The starting design was a nanobody (VHH) modelled against an Hpt domain-containing protein from Micrococcales. It sat on a largely helical surface, touching it with all three CDR loops and part of its framework. All structures and outcomes here were computed, so each change in binding is a prediction rather than a measurement.

Target sequence: MGARTCWEAMVTTGGDDAAGPDLPDLSGLVEQMGDEALAADIVEVYLDALPERVEALEAARGGVREDTVRVAHSLKSASALVGLGALSARSAALEATAKTPDDTVPGLLEEVLSLTGPAEAGLREWLGAHGRSH

Starting nanobody: QVQLQESGGGLVQPGGSLRLSCAASGFTLSEKFNSWVRQAPGEGREWVSSITEPDDQTYYDDSVKGRFTIARDNVKNTLYLLMDSLKSDDTAVYYCTTLGIDPETGKSPVVWGQGTQVTVSS

Predicted starting complex, target first:
Amino acid sequence: MGARTCWEAMVTTGGDDAAGPDLPDLSGLVEQMGDEALAADIVEVYLDALPERVEALEAARGGVREDTVRVAHSLKSASALVGLGALSARSAALEATAKTPDDTVPGLLEEVLSLTGPAEAGLREWLGAHGRSH
Amino acid sequence: QVQLQESGGGLVQPGGSLRLSCAASGFTLSEKFNSWVRQAPGEGREWVSSITEPDDQTYYDDSVKGRFTIARDNVKNTLYLLMDSLKSDDTAVYYCTTLGIDPETGKSPVVWGQGTQVTVSS
């Protein structure tokens, strides 16, 4: 049984809540910063950066593979930092696959894009639980 | 050995400028999330600015927007904070820090510098 099962158990309400599969795990970032307020500041930076990353990924549709790889790498790294395991993992798959011509890249790209809304919602929920409005 | 070393702090009059440097050794800054954090006497640590990979997008706390500029020189493996229009409220110890998560292990080695003092005297 993998970490995915723990995730699903953490989604305790609604049943069809789109934010549920990618609940952020901020415990690592909080420990790293030594301060929940600093961790929240980093989460806010992630949220401020996300629209540009989404736009860049959308612009990479049908573009050069190098752009897809670059944006996917950025999403992988930033999402891992804020504890978004699913988005990070799917971005890593997109990054790796897009390095060579591959017919599955468009589908992976759309999958990554589909995860960004739930990821944003999860981070905003975490911020709200920690006294932040973003 | 993994290290960050800040320099460039000092005493400056209000309205003055400083450039802080943060030299990294033992790892590559451009592969990390890089930030400046400051701590005034008797206060908690406050986030100032960040630069994200790979597109080098920059972000600033509202209190420093338009006055401070974060930059990274990948050849020198050095992070900068260019501070203009300094105010007494900017007096603090300034730290650079880098964050990154290894996706394979989930571990996130945090690197902090020792800090450099900025004093804006009236």

Numbering runs sequentially along each chain, not by an antibody scheme. Binder F33 in CDR1 and L99 in CDR3 lay against a hydrophobic patch formed by target M33, I42, V45 and L81. Framework residues V37, R45, W47 and W112 covered target M33, L38, D41 and V45, while CDR2 reached more polar ground around target R70 and S74. Each trial made one replacement in the incumbent, the best design up to that point.

Trial 1, S to I at position 108 in CDR3, was expected to enhance affinity. Serine had only grazed target Q32, whereas isoleucine rested against target L29 and L81, and binder L99 also reached L29. The larger, nonpolar side chain probably extended the hydrophobic interface. This variant became the incumbent.

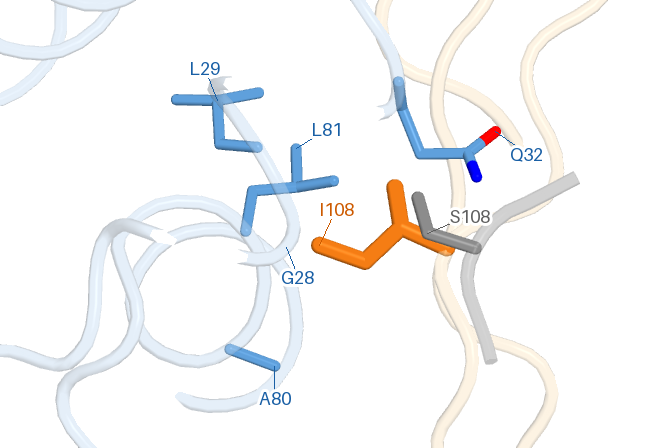
S to I at position 108 near target L29, Q32 and L81, with the old side chain in gray, the new one in orange and target residues in blue. Dashes in these pictures mark polar contacts in a single prediction; some don't hold up in repeat predictions, and the text doesn't count them.

In trial 2, L to D at position 99 in CDR3 was computed to be strongly unfavorable. Leucine had touched target L29, M33, I42 and L81, of which aspartate kept only L81. Binder I101 and I108 also lost their respective contacts with target A80 and L81. A carboxylate is costly to strip of water, and this greasy patch likely offered nothing in return.

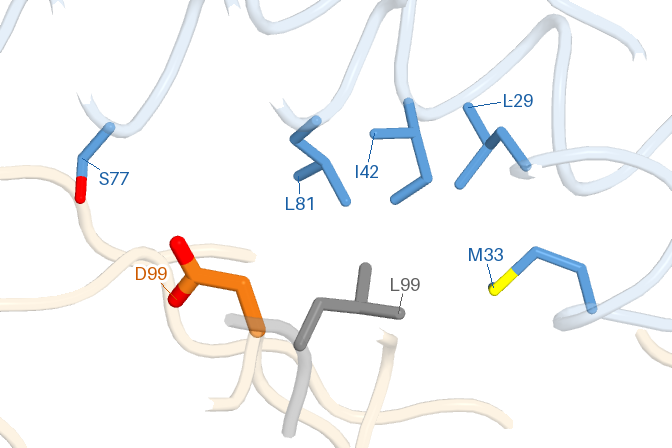
L to D at position 99, with target L29, M33, I42 and L81.

Trial 3 changed F to N at position 33 in CDR1 and was expected to reduce affinity greatly. The ring had spanned target I42, V45 and L81, but asparagine scarcely reached L81, and binder L99 slipped off target L29. A small polar amide apparently could not cover the same nonpolar surface.

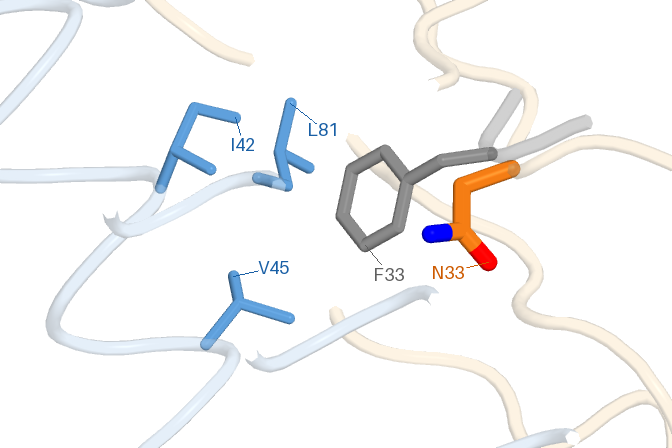
F to N at position 33, with target I42, V45 and L81.

Predicted affinity was essentially unchanged by D to E at position 55 in CDR2, in trial 4. Aspartate had formed a salt bridge with target R70, which the longer glutamate only brushed, while binder S50 gained contact with target V45. The incumbent was kept.

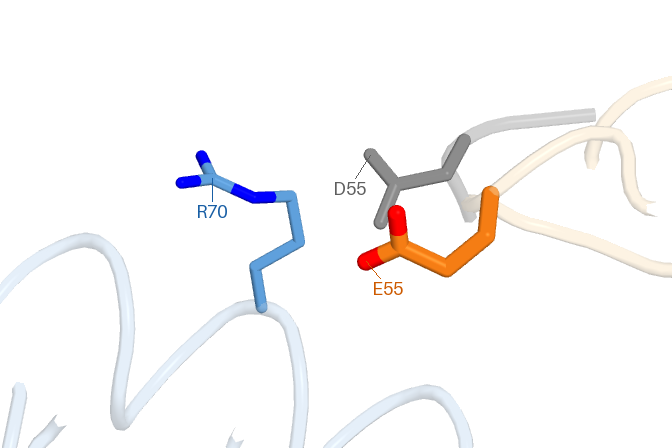
D to E at position 55, beside target R70.

Trial 5, D to A at position 55, was computed to be neutral as well. Alanine made no lasting contact with the target. Binder E53 traded a backbone hydrogen bond to target S74 for simple contact, and binder L99 lost target L29. Together, the two replacements suggested that the bridge to R70 contributed little in this incumbent, which kept its aspartate.

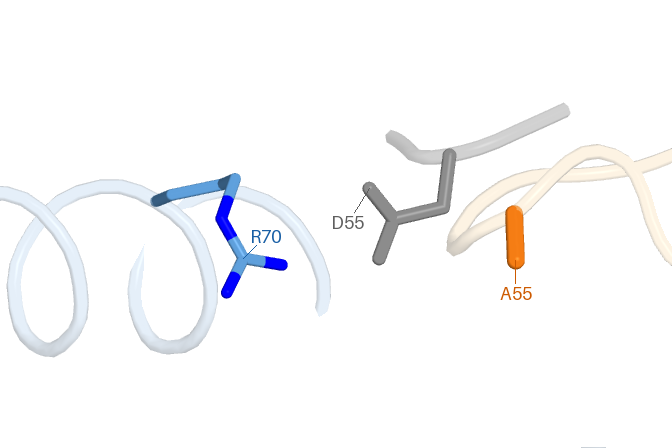
D to A at position 55, beside target R70.

For trial 6, V to E at position 110 in CDR3 was expected to reduce affinity sharply. Valine had leaned on target Q32 and made a backbone hydrogen bond to it. The variant could not be placed reliably on the target, so there were no new contacts to explain the loss.

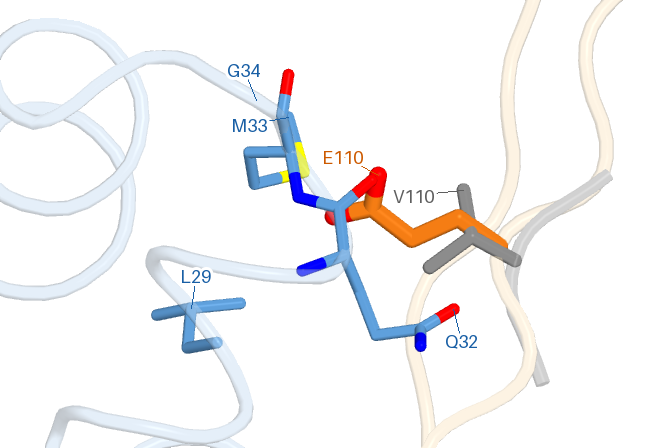
V to E at position 110, with the variant laid onto the earlier design's pose near target L29, Q32 and M33.

Trial 7 replaced Q with R at position 57 in CDR2, which was computed to be favorable. Glutamine had lain against target E52 and hydrogen-bonded to it. Arginine stayed against E52 and formed a salt bridge, so the pairing of opposite charges was the likely benefit. The new incumbent carried R57 and I108.

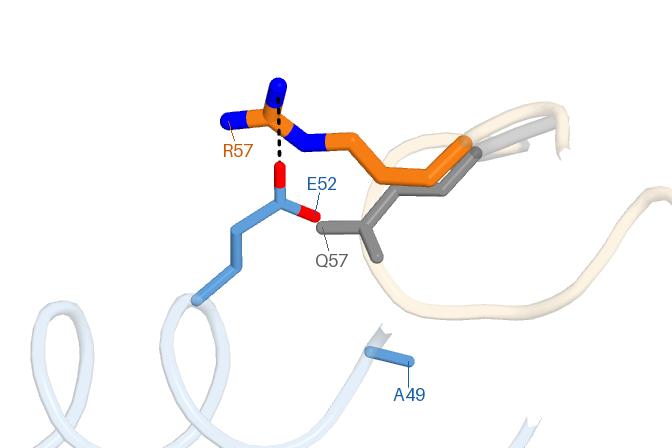
Q to R at position 57, with target A49 and E52.

In trial 8, P to Y at position 54 in CDR2 was expected to enhance affinity greatly. In the incumbent, proline had touched target R53. Tyrosine instead settled against target H73 and S77, with a hydrogen bond to H73. Its neighbors also changed partners: binder E53 gave up a backbone hydrogen bond to target R53 and bonded to S77, and binder D55 formed a salt bridge with R53. Both the broad ring and the repositioned loop may have contributed. Y54 joined R57 and I108 in the incumbent.

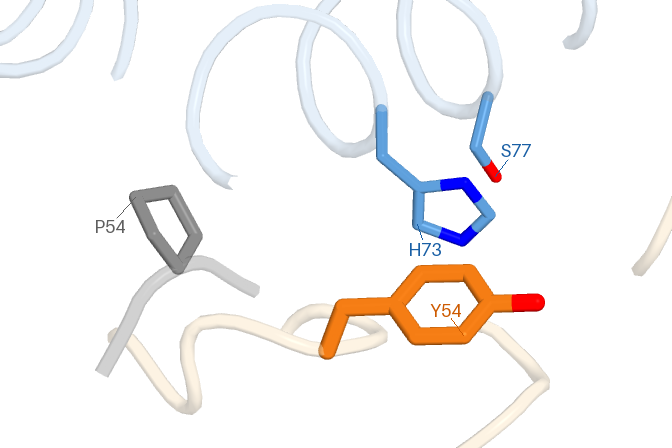
P to Y at position 54, with the old binder laid onto the new pose beside target H73 and S77.

Trial 9, E to A at position 53 in CDR2, left expected affinity about where it was. Glutamate had touched and hydrogen-bonded to target S77, while alanine only skimmed target S74. That bond seemed to be worth little, perhaps because water could satisfy the same groups. The incumbent retained E53.

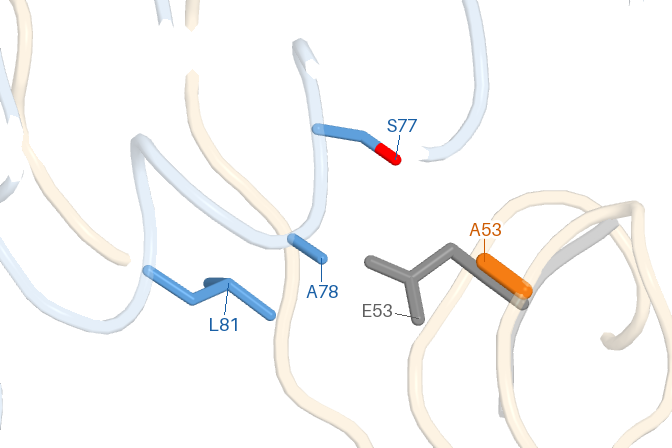
E to A at position 53, with target S77, A78 and L81.

The replacement in trial 10, G to P at position 100 in CDR3, was computed to be highly unfavorable. Glycine had made only glancing contact with target L81 and proline made no steady contact, so the contacts did not explain the result. Proline restricts the backbone and may have strained the loop between binder L99 and I101.

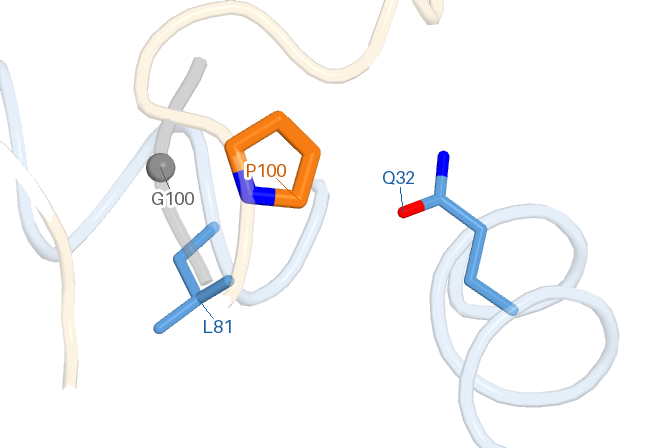
G to P at position 100, with target Q32 and L81.

Trial 11, D to N at position 55, was expected to reduce affinity by a wide margin. Aspartate had bridged to target R53 and touched S74, whereas the neutral amide hydrogen-bonded to target E52. Binder E53 left target S77 for R53 and S74, and binder Y54 lost its packing against target H73 and met R70. The negative charge, dispensable earlier, may have become important for positioning CDR2 once Y54 and R57 were present.

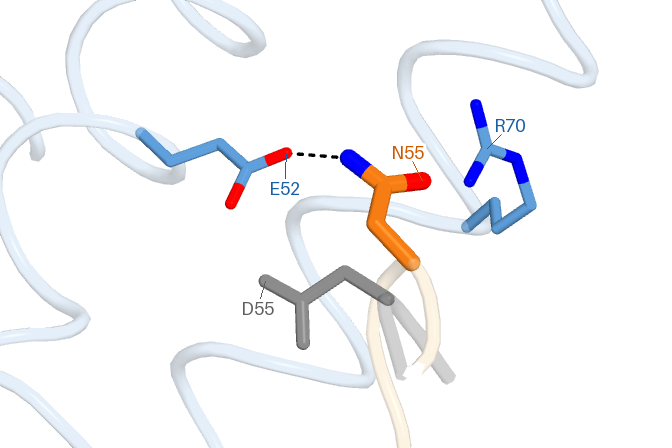
D to N at position 55, with the old binder laid onto the new pose near target E52 and R70.

With Y to F at position 54, trial 12 was computed to make no appreciable difference. Phenylalanine lost the hydrogen bond to target H73 but still lay against H73 and S77, and binder I108 regained contact with target L29. This pointed to the ring, more than the hydroxyl, as the useful part. The incumbent kept tyrosine.

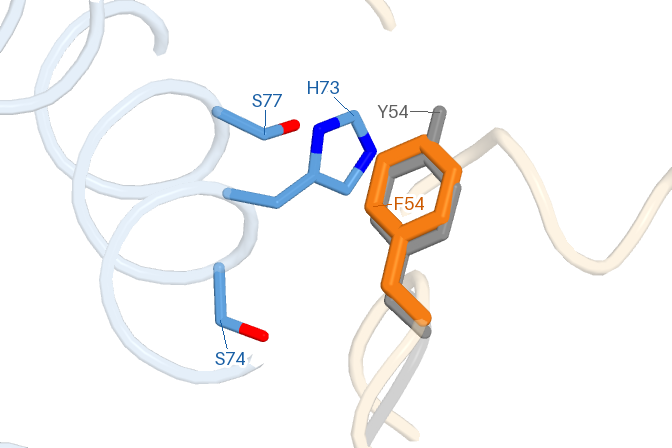
Y to F at position 54, with target H73, S74 and S77.

In trial 13, D to Y at position 55 was computed to be very unfavorable. Tyrosine touched target R70, V71 and S74 and hydrogen-bonded to the V71 backbone, but the salt bridge to target R53 was gone, and binder E53 and Y54 both came away from target S77. As with asparagine, new contacts apparently could not make up for the missing charge and the disturbed loop.

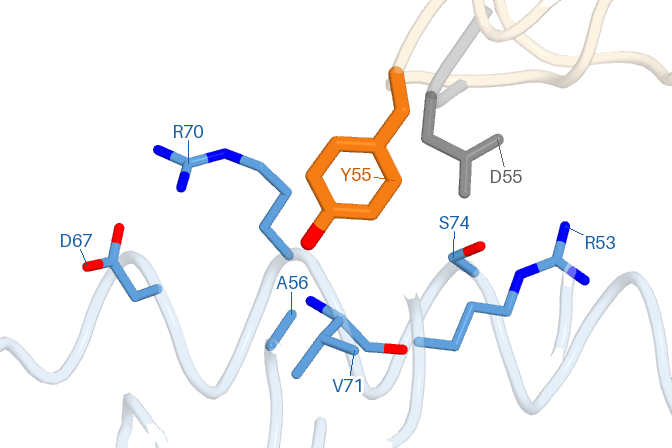
D to Y at position 55, with target R53, R70, V71 and S74.

Trial 14 changed Y to L at position 54 and was expected to reduce affinity. Leucine still touched target H73 but lost the hydrogen bond and the contact with S77, although binder I108 picked up target L29. Since phenylalanine had managed without that bond, the likelier cause was that a branched side chain covered this site less well than a flat ring.

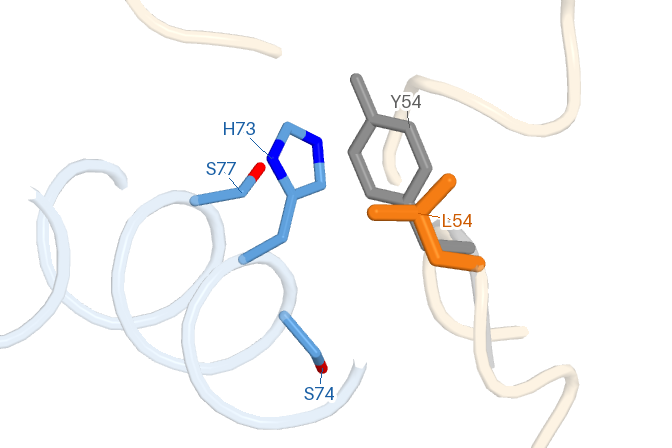
Y to L at position 54, with target H73, S74 and S77.

R to D at position 57, in trial 15, was computed to be unfavorable. Arginine had paired with target E52, despite lying near the positive target R53. Aspartate instead set a negative charge beside E52. Binder D55 lost its bridge to R53, and target S77 lost a hydrogen bond from binder E53 and contact with binder Y54. Repulsion from E52 plausibly unsettled the loop.

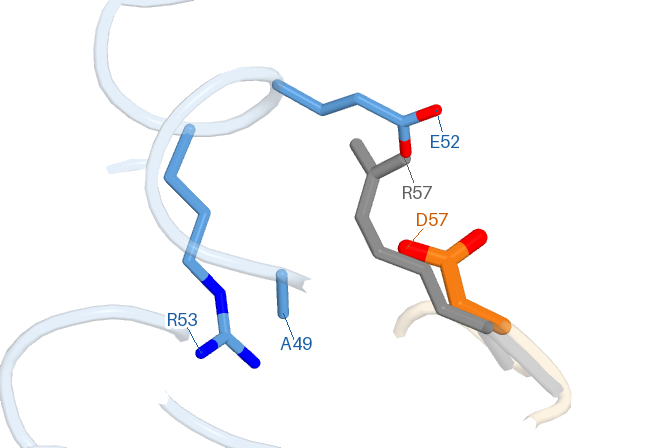
R to D at position 57, with target A49, E52 and R53.

Trial 16, Y to D at position 54, was expected to reduce affinity. Aspartate kept both the contact and the hydrogen bond with target H73 but did not reach S77, and binder E53 lost its bond to that serine. Bonding to H73 thus seemed a poor substitute for a ring spanning both residues.

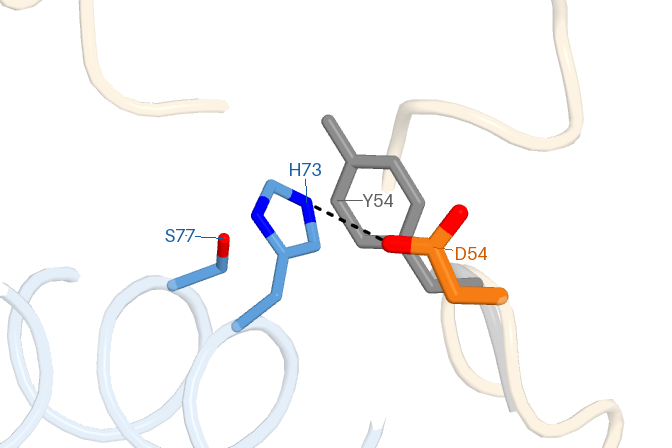
Y to D at position 54, with target H73 and S77.

The best design overall was the incumbent from trial 8, combining P to Y at position 54, Q to R at position 57 and S to I at position 108. Together these replacements were expected to enhance affinity greatly over the start.

Final nanobody: QVQLQESGGGLVQPGGSLRLSCAASGFTLSEKFNSWVRQAPGEGREWVSSITEYDDRTYYDDSVKGRFTIARDNVKNTLYLLMDSLKSDDTAVYYCTTLGIDPETGKIPVVWGQGTQVTVSS

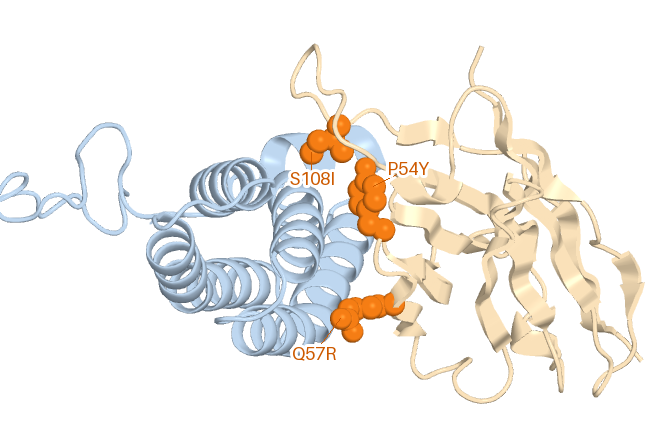
The whole final complex, with the target in pale blue, the binder in pale orange and the side chains that differ from the start as orange spheres.

Against this target, the predictions favored large nonpolar side chains over the patch of L29, M33, I42, V45 and L81, supplied by binder F33, L99 and I108. Binder V37, R45, W47, Y59, I101 and W112 added surrounding contacts but were not varied. In CDR2, the preferred side chains were an aromatic ring at position 54 against target H73 and S77, a positive charge at 57 facing target E52 and, with those two in place, aspartate at 55 facing target R53. Binder position 53 tolerated alanine. The predictions argued against small polar or charged residues at binder positions 33 and 99, proline in place of G100, glutamate in place of V110, a negative charge at 57, and giving up either the ring at 54 or the paired charge at 55.